Edits to a minibinder against bacterial glycerol dehydrogenase

Target, glycerol dehydrogenase: MVTDALERIVEANTYLSGIGFESSGLAAAHAIHNGFTILEECHHLYHGEKVAFGTLAQLVLQNSPMEEIETVLNFCHTVGLPVTLAQMGVKEGIDEKIQAVAKATCAEGETIHNMPFPVSAQSVHAAILTADLLGQQWLAR

Starting binder, 79 residues: SLEEVRGMSSEERLKRLRAAVKSGEESKIPEIMAIGKSVEESNASPDEKREFFADAFDIMLEVNPAKFFEYQKAVVEVL

Here is the predicted structure of the unmutated complex.
């Protein structure tokens, strides 16, 4: 479940993200990947595995069409890239750990602030948890 | 070009991918698609495929982050 604040941020960002998607590049996904480096349980992953999950979270943050999110989910699952926090090695204390990841992701100077819309730690935290839920639902199908 | 890429090692495929991504040329998208398809279709182990695509996404992020989702789309759509 997402908060009303997240839903409003996601809705506003859909309009802006559709305009600036390619010019923004991977600003959020790169910062989210860097945020995950603070979690010891993620240190065994290839760098590109953290990037793959970070891209799912960025697609959620910018409110990309569900079809695009599902295409990336399907591919990542098929080739064994992580689509859930559990697959990233995060199995306990999830809310607290992802709050810390989101805070690190939004640190001053991080690339996420190059997004064409304002981004907060709260919105990143919600995007990561939403990406995890979508991945869990994908695995349950 | 798919036939050409099928004959490559994983190391050669990653070198070709890096060059295509670095160029930033839209004309290289078919080659990126062919590289992704060749690996997905191959007899490589699940672990080898996972490692290859992790490396591919890492290259896309490192070399041309502004076009990452365009390159990711080219790869993920080969199914």
């Amino acid at each position: 479940m997402v908060t009303d604040a997240l839903e409003r941020i996601v809705e506003a960002n859909t309009y802006l993200s559709g305009i600036g998607f390619e010019s923004s590049g991977l600003a959020a996904a790169h910062a989210i990947h860097n945020g995950f480096t603070i979690l010891e349980e993620c240190h065994h992953l290839y760098h590109g595995e953290k990037v793959a999950f970070g891209t799912l979270a960025q697609l959620v943050l910018q409110n990309s069409p569900m079809e695009e999110i599902e295409t990336v989910l399907n591919f990542c699952h098929t080739v064994g890239l992580p689509v859930t926090l559990a697959q990233m090695g995060v199995k306990e204390g999830i809310d607290e750990k992802i709050q810390a990841v989101a805070k690190a992701t939004c640190a001053e100077g991080e690339t996420i602030h190059n997004m064409p819309f304002p981004v907060s730690a709260q919105s990143v935290h919600a995007a990561i948890l939403t990406a995890d839920l979508l991945g869990q639902q994908w695995l349950a199908r | 070009s798919l036939e050409e890429v099928r004959g490559m090692s994983s190391e050669e495929r990653l070198k070709r991918l890096r060059a295509a991504v670095k160029s930033g040329e839209e004309s290289k998208i078919p080659e990126i698609m062919a590289i992704g398809k060749s690996v997905e279709e191959s007899n490589a182990s699940p672990d080898e495929k996972r490692e290859f695509f992790a490396d591919a996404f890492d290259i896309m992020l490192e070399v041309n982050p502004a076009k990452f989702f365009e390159y990711q789309k080219a790869v993920v759509e080969v199914l």

The site is mostly helical. Binder helix 4 places F53, F57 and L61 on a nonpolar surface that includes target L26, V51, F75, V79 and L81, while binder R50, E51, A54 and D58 face the more polar target segment from Y46 to E49. Binder helix 5 lies alongside, covering target T55 and T71. All structures and outcomes here are computational predictions, and binding has not been measured. Each mutant is built on and compared with the template, the best design so far. Edited positions always belong to the binder.

The first mutant carries R50->Y, and predicted affinity decreases sharply. The arginine forms a salt bridge with target E49 and rests against target G80, whereas the mutant has no reliable placement. Tyrosine cannot supply the positive charge and may also be too rigid for this spot.

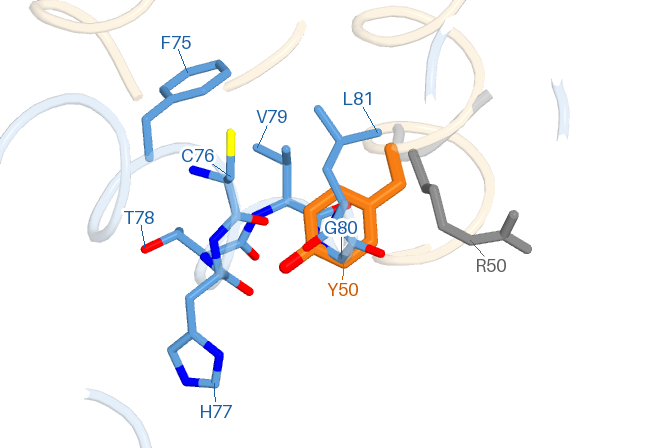
R50->Y overlaid on the template's pose near target V79, G80 and L81, with the old side chain gray, the new one orange and target residues blue. Dashes in these pictures mark polar contacts in a single prediction; the discussion ignores those that don't recur across predictions.

Combining R50->P with F69->E is predicted to impair binding. Proline touches target V79 and G80 but gives up the salt bridge. Binder E69 trades the ring's packing against target L26, T55 and L59 for hydrogen bonds to target S23 and Q58. Either edit could account for the loss.

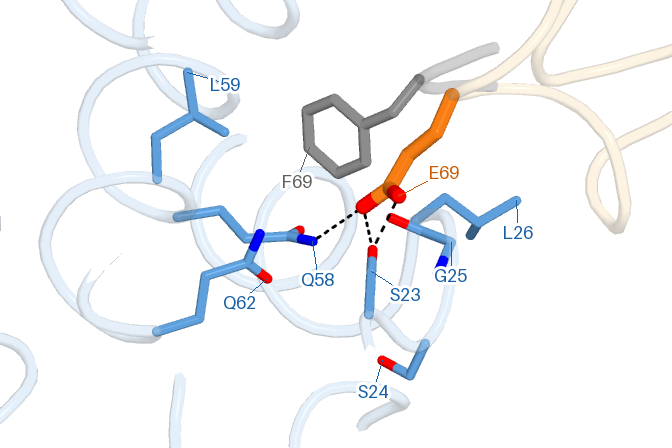
F69->E among target S23, G25, L26 and Q58.

With R50->I and F53->L, predicted binding is much weaker, and no dependable complex emerges. Isoleucine cannot pair with target E49, and leucine offers less surface than the ring that lay against target F75 and V79. Both changes may contribute.

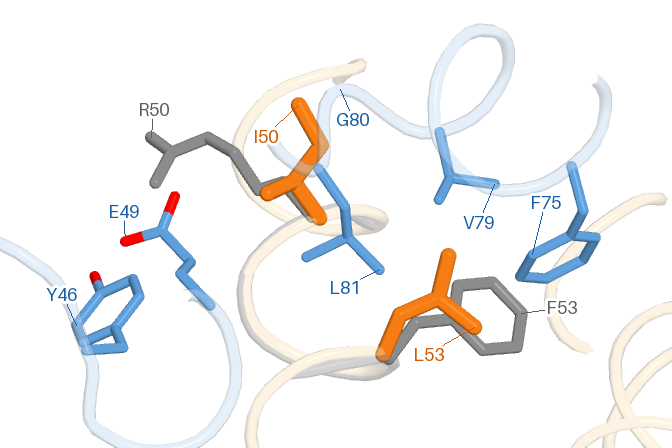
R50->I and F53->L overlaid on the template's pose, with target E49, F75 and V79.

The pair A54->R and D58->L greatly decreases predicted affinity. In the template, the alanine sits against target Y46 and G48, and the aspartate hydrogen-bonds to target H47. The mutant's position is uncertain, plausibly because arginine crowds a close approach while leucine removes a polar link.

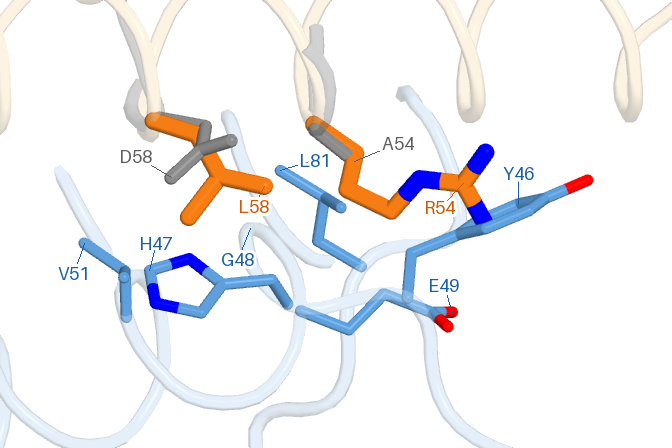
A54->R and D58->L overlaid on the template's pose, with target Y46, H47 and G48.

A66->N leaves predicted affinity essentially unchanged. The alanine only grazes target G25 and the asparagine finds no lasting partner, so little appears to be at stake. The starting design remains the template.

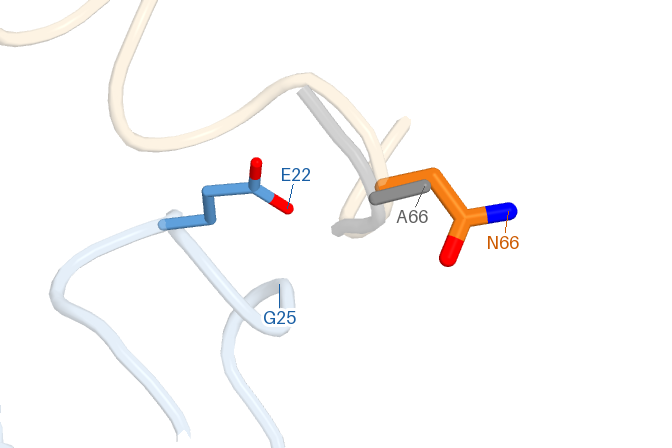
A66->N near target E22 and G25.

The charge reversal E51->K is predicted to improve binding. Both side chains lie against target Y46, so the contacts alone do not explain the gain. Lysine may better suit an aromatic ring with acidic target E49 nearby. This mutant becomes the template.

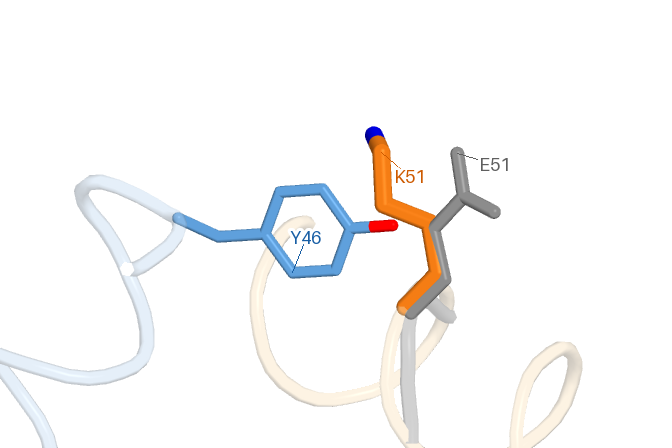
E51->K beside target Y46.

When R50->N accompanies A54->E, predicted binding is far weaker and the binder cannot be placed with confidence. The template's R50 pairs with target E49 and makes a backbone hydrogen bond to target V79. Removing its charge while adding an acid beside target G48 probably disfavors this segment.

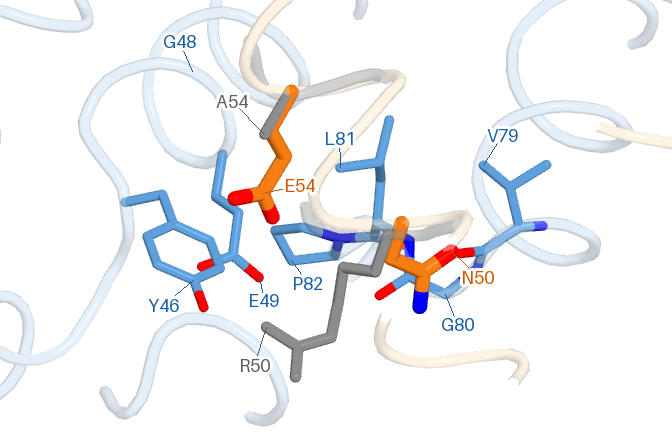
R50->N and A54->E overlaid on the template's pose, with target Y46, G48, E49 and V79.

After F69->H, predicted binding is about as strong as before, and the edit is not kept. Histidine leans on target F21 instead of spanning target G25, L26, T55, Q58 and L59. The phenylalanine's broad contact thus seems replaceable.

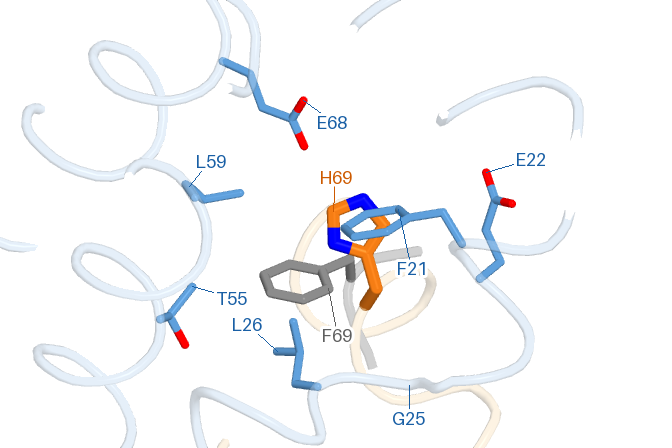
F69->H with target F21, L26, T55 and L59.

On its own, A54->N is predicted to impair binding severely, leaving no trustworthy pose. The alanine's methyl group meets target Y46 and G48, where the absence of a glycine side chain lets the helices come close. Lack of room would explain the results with asparagine, arginine and glutamate alike.

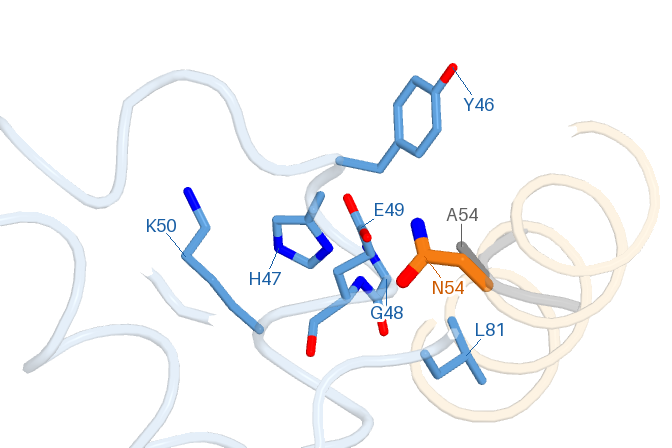
A54->N overlaid on the template's pose, with target Y46, G48 and E49.

A mutant with F53->L and V76->M shows a large decrease in predicted affinity. Leucine retains target V79 but no longer reaches target F75, while methionine touches target F75 and T78. The binder shifts, breaking its backbone hydrogen bond to target V79 and drawing binder A54 off target Y46. Neither edit is tested alone.

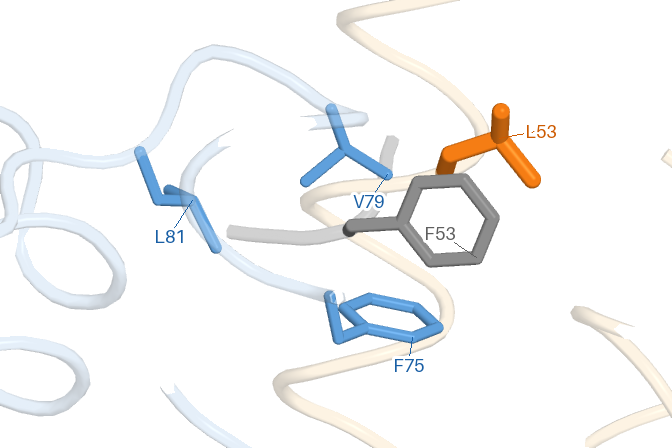
F53->L against target F75, V79 and L81.

R50->D together with F57->N makes predicted binding much weaker, with no well-defined arrangement of the chains. Aspartate would bring a like charge toward target E49. Asparagine would put a polar amide where the phenyl ring fits against nonpolar target A52, F75 and L81.

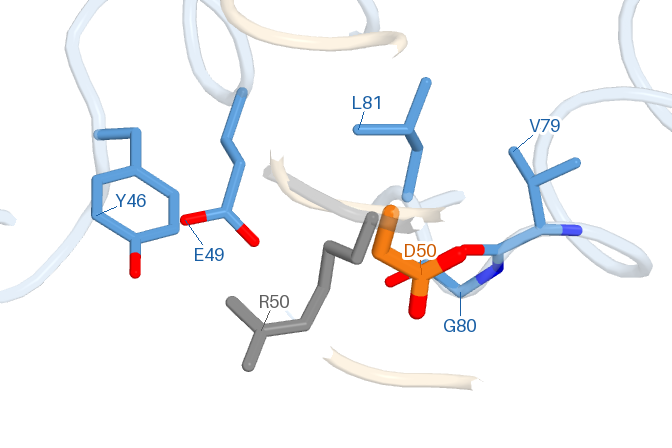
R50->D overlaid on the template's pose, near target Y46, E49 and G80.

For L61->I with Q72->Y, predicted affinity decreases steeply. Isoleucine keeps target L26 and V51 but loses target H30. Tyrosine gives up the glutamine's hydrogen bond to target T55 and lies across target T71, V72 and F75. The binder moves, and its F68 leaves target V51 and T55, suggesting that the new shapes disturb neighboring packing.

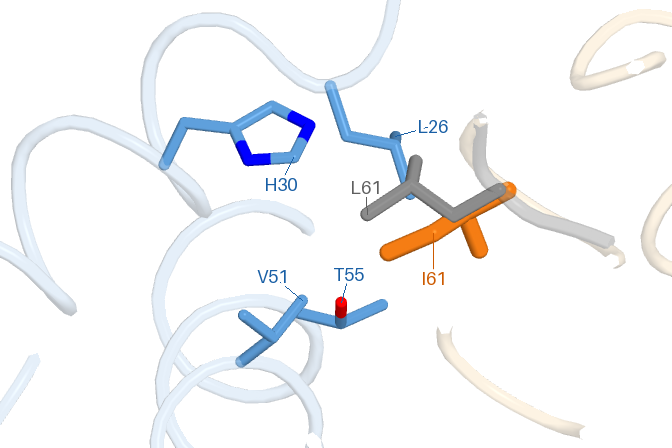
L61->I with target L26, H30 and V51, the old binder overlaid on the new pose.

K51->Q is predicted to impair binding. Glutamine stays against target Y46 and even adds a hydrogen bond to it. That fits the idea that the lysine's positive charge matters more here than an extra polar contact.

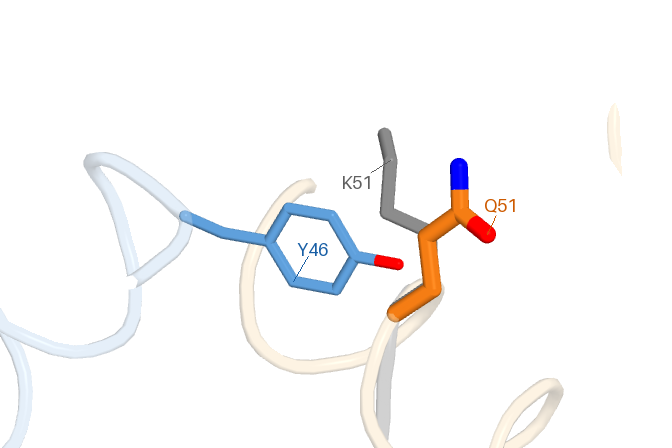
K51->Q beside target Y46.

With E40->K and F69->A, predicted affinity increases greatly. Both new residues are peripheral: the lysine, on helix 3 where glutamate had no steady partner, brushes target T78, and the alanine brushes target T71. The old ring's contacts around target L26 and T55 disappear and the binder settles differently. Binder D47 gains a hydrogen bond to target Y46 and binder F57 reaches target V51, although binder F53 leaves target F75 and the backbone bond to target V79 is lost.

Removing a bulky ring may permit this seating, and the lysine may complement an acidic target, but their contributions cannot be separated. Both edits join K51 in the new template.

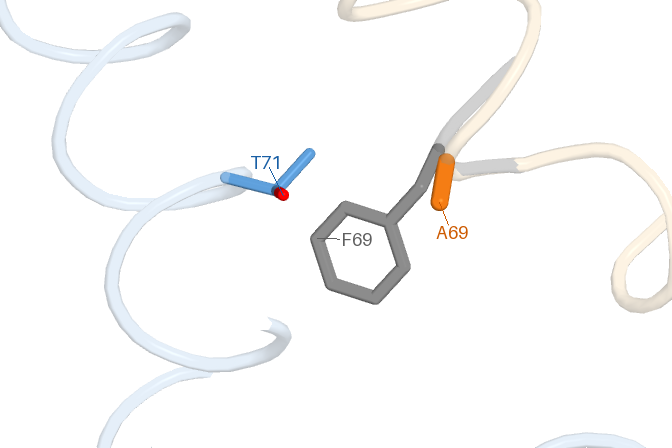
F69->A near target T71, the old binder overlaid on the new pose.

Introducing F57->L and D58->I gives weaker predicted binding. The template's F57 now nestles among target V51, A52, T55, V72, F75, C76 and L81, of which leucine reaches only A52 and F75. Isoleucine touches target V51 but forfeits the aspartate's hydrogen bonds to target H47 and the G48 backbone. An underfilled pocket and lost polar anchoring are both plausible costs.

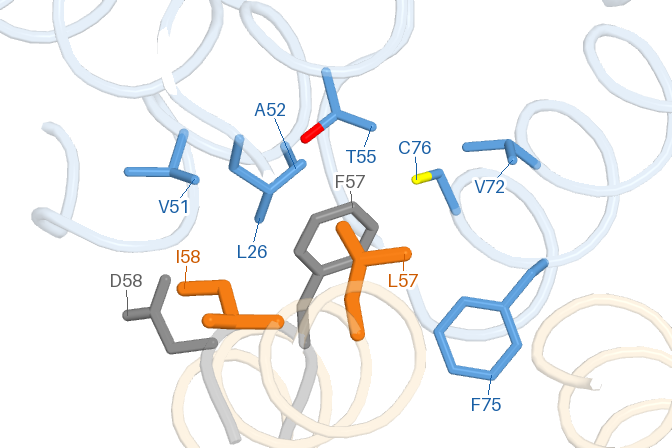
F57->L and D58->I with target V51, A52, V72 and F75.

K51->E paired with Q72->L has little net effect on predicted affinity, and the template stands. Position 51 still touches target Y46, while leucine extends the glutamine's contact with target F75 to target T71 and V72. Better packing might offset the loss of lysine, or the charge may matter less in this pose.

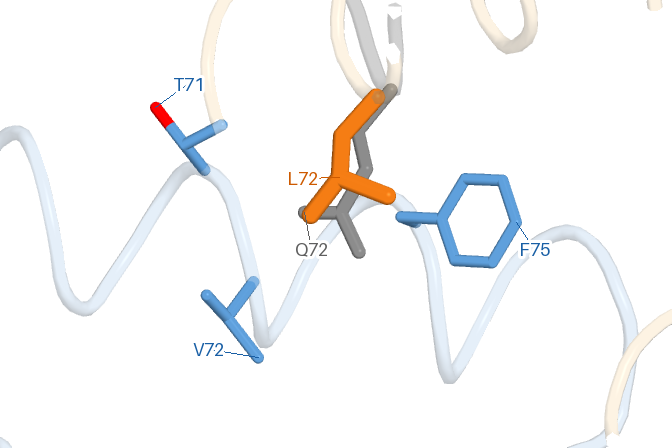
Q72->L against target T71, V72 and F75.

The edits D47->Y and L61->I are predicted to impair binding substantially. Tyrosine preserves both packing and a hydrogen bond with target Y46, and isoleucine still meets target F21 and L26, so the contacts offer no clear cause. Both mutants containing I61 fare poorly, perhaps because beta-branching suits a helix less well, but each carries another edit.

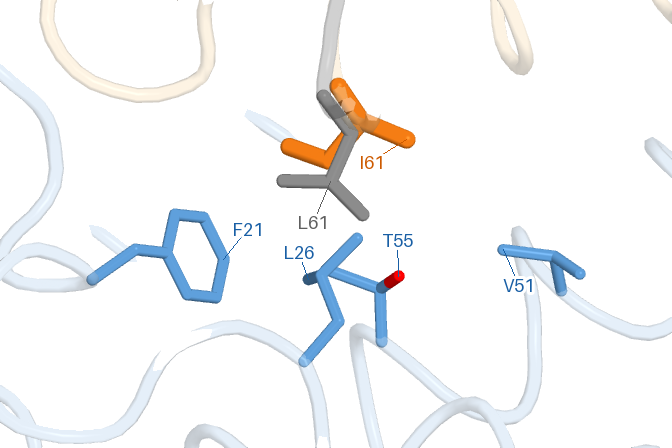
L61->I near target F21, L26 and V51.

With K51->F, predicted affinity decreases. The ring rests on target Y46 as lysine does, but binder D47 loses its hold on that tyrosine and binder F57 slips off target V51. Lost charge and added bulk may both play a part.

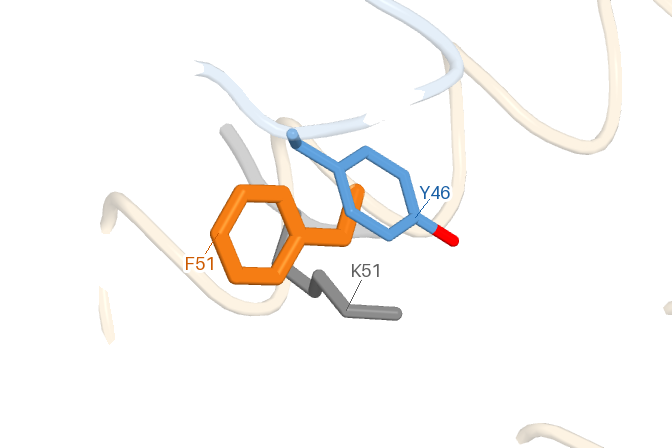
K51->F beside target Y46.

The best design overall carries E40->K, E51->K and F69->A, and its predicted binding is far stronger than that of the start, with a confidently modelled interface.

Final binder: SLEEVRGMSSEERLKRLRAAVKSGEESKIPEIMAIGKSVKESNASPDEKRKFFADAFDIMLEVNPAKFAEYQKAVVEVL

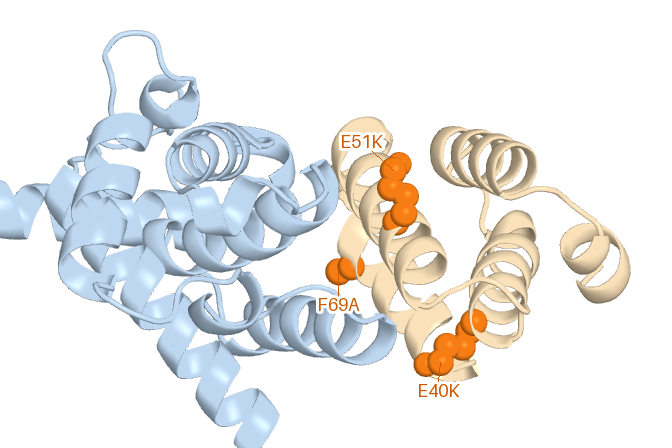
The final complex, with the target pale blue, the binder pale orange and the side chains from E40->K, E51->K and F69->A as orange spheres.

Against this target, the predictions favor a nonpolar core on binder helix 4: a large aromatic residue at 57 in the pocket lined by target A52, F75 and L81, flanked by F53 and L61. Along target Y46 to E49, they favor arginine at 50 for the salt bridge, lysine at 51, a small alanine at 54, and hydrogen-bonding aspartates at 47 and 58. Single edits support the choices at 50, 51 and 54, while the others rest on contacts and paired edits.

On helix 5, the favored design covers target F75 with binder Q72, V75 and V76, pairs binder K73 with target E67, and has a small residue at 69, a benefit seen only together with lysine at 40. The predictions argue against replacing R50, enlarging A54, or shrinking the rings at 53 and 57.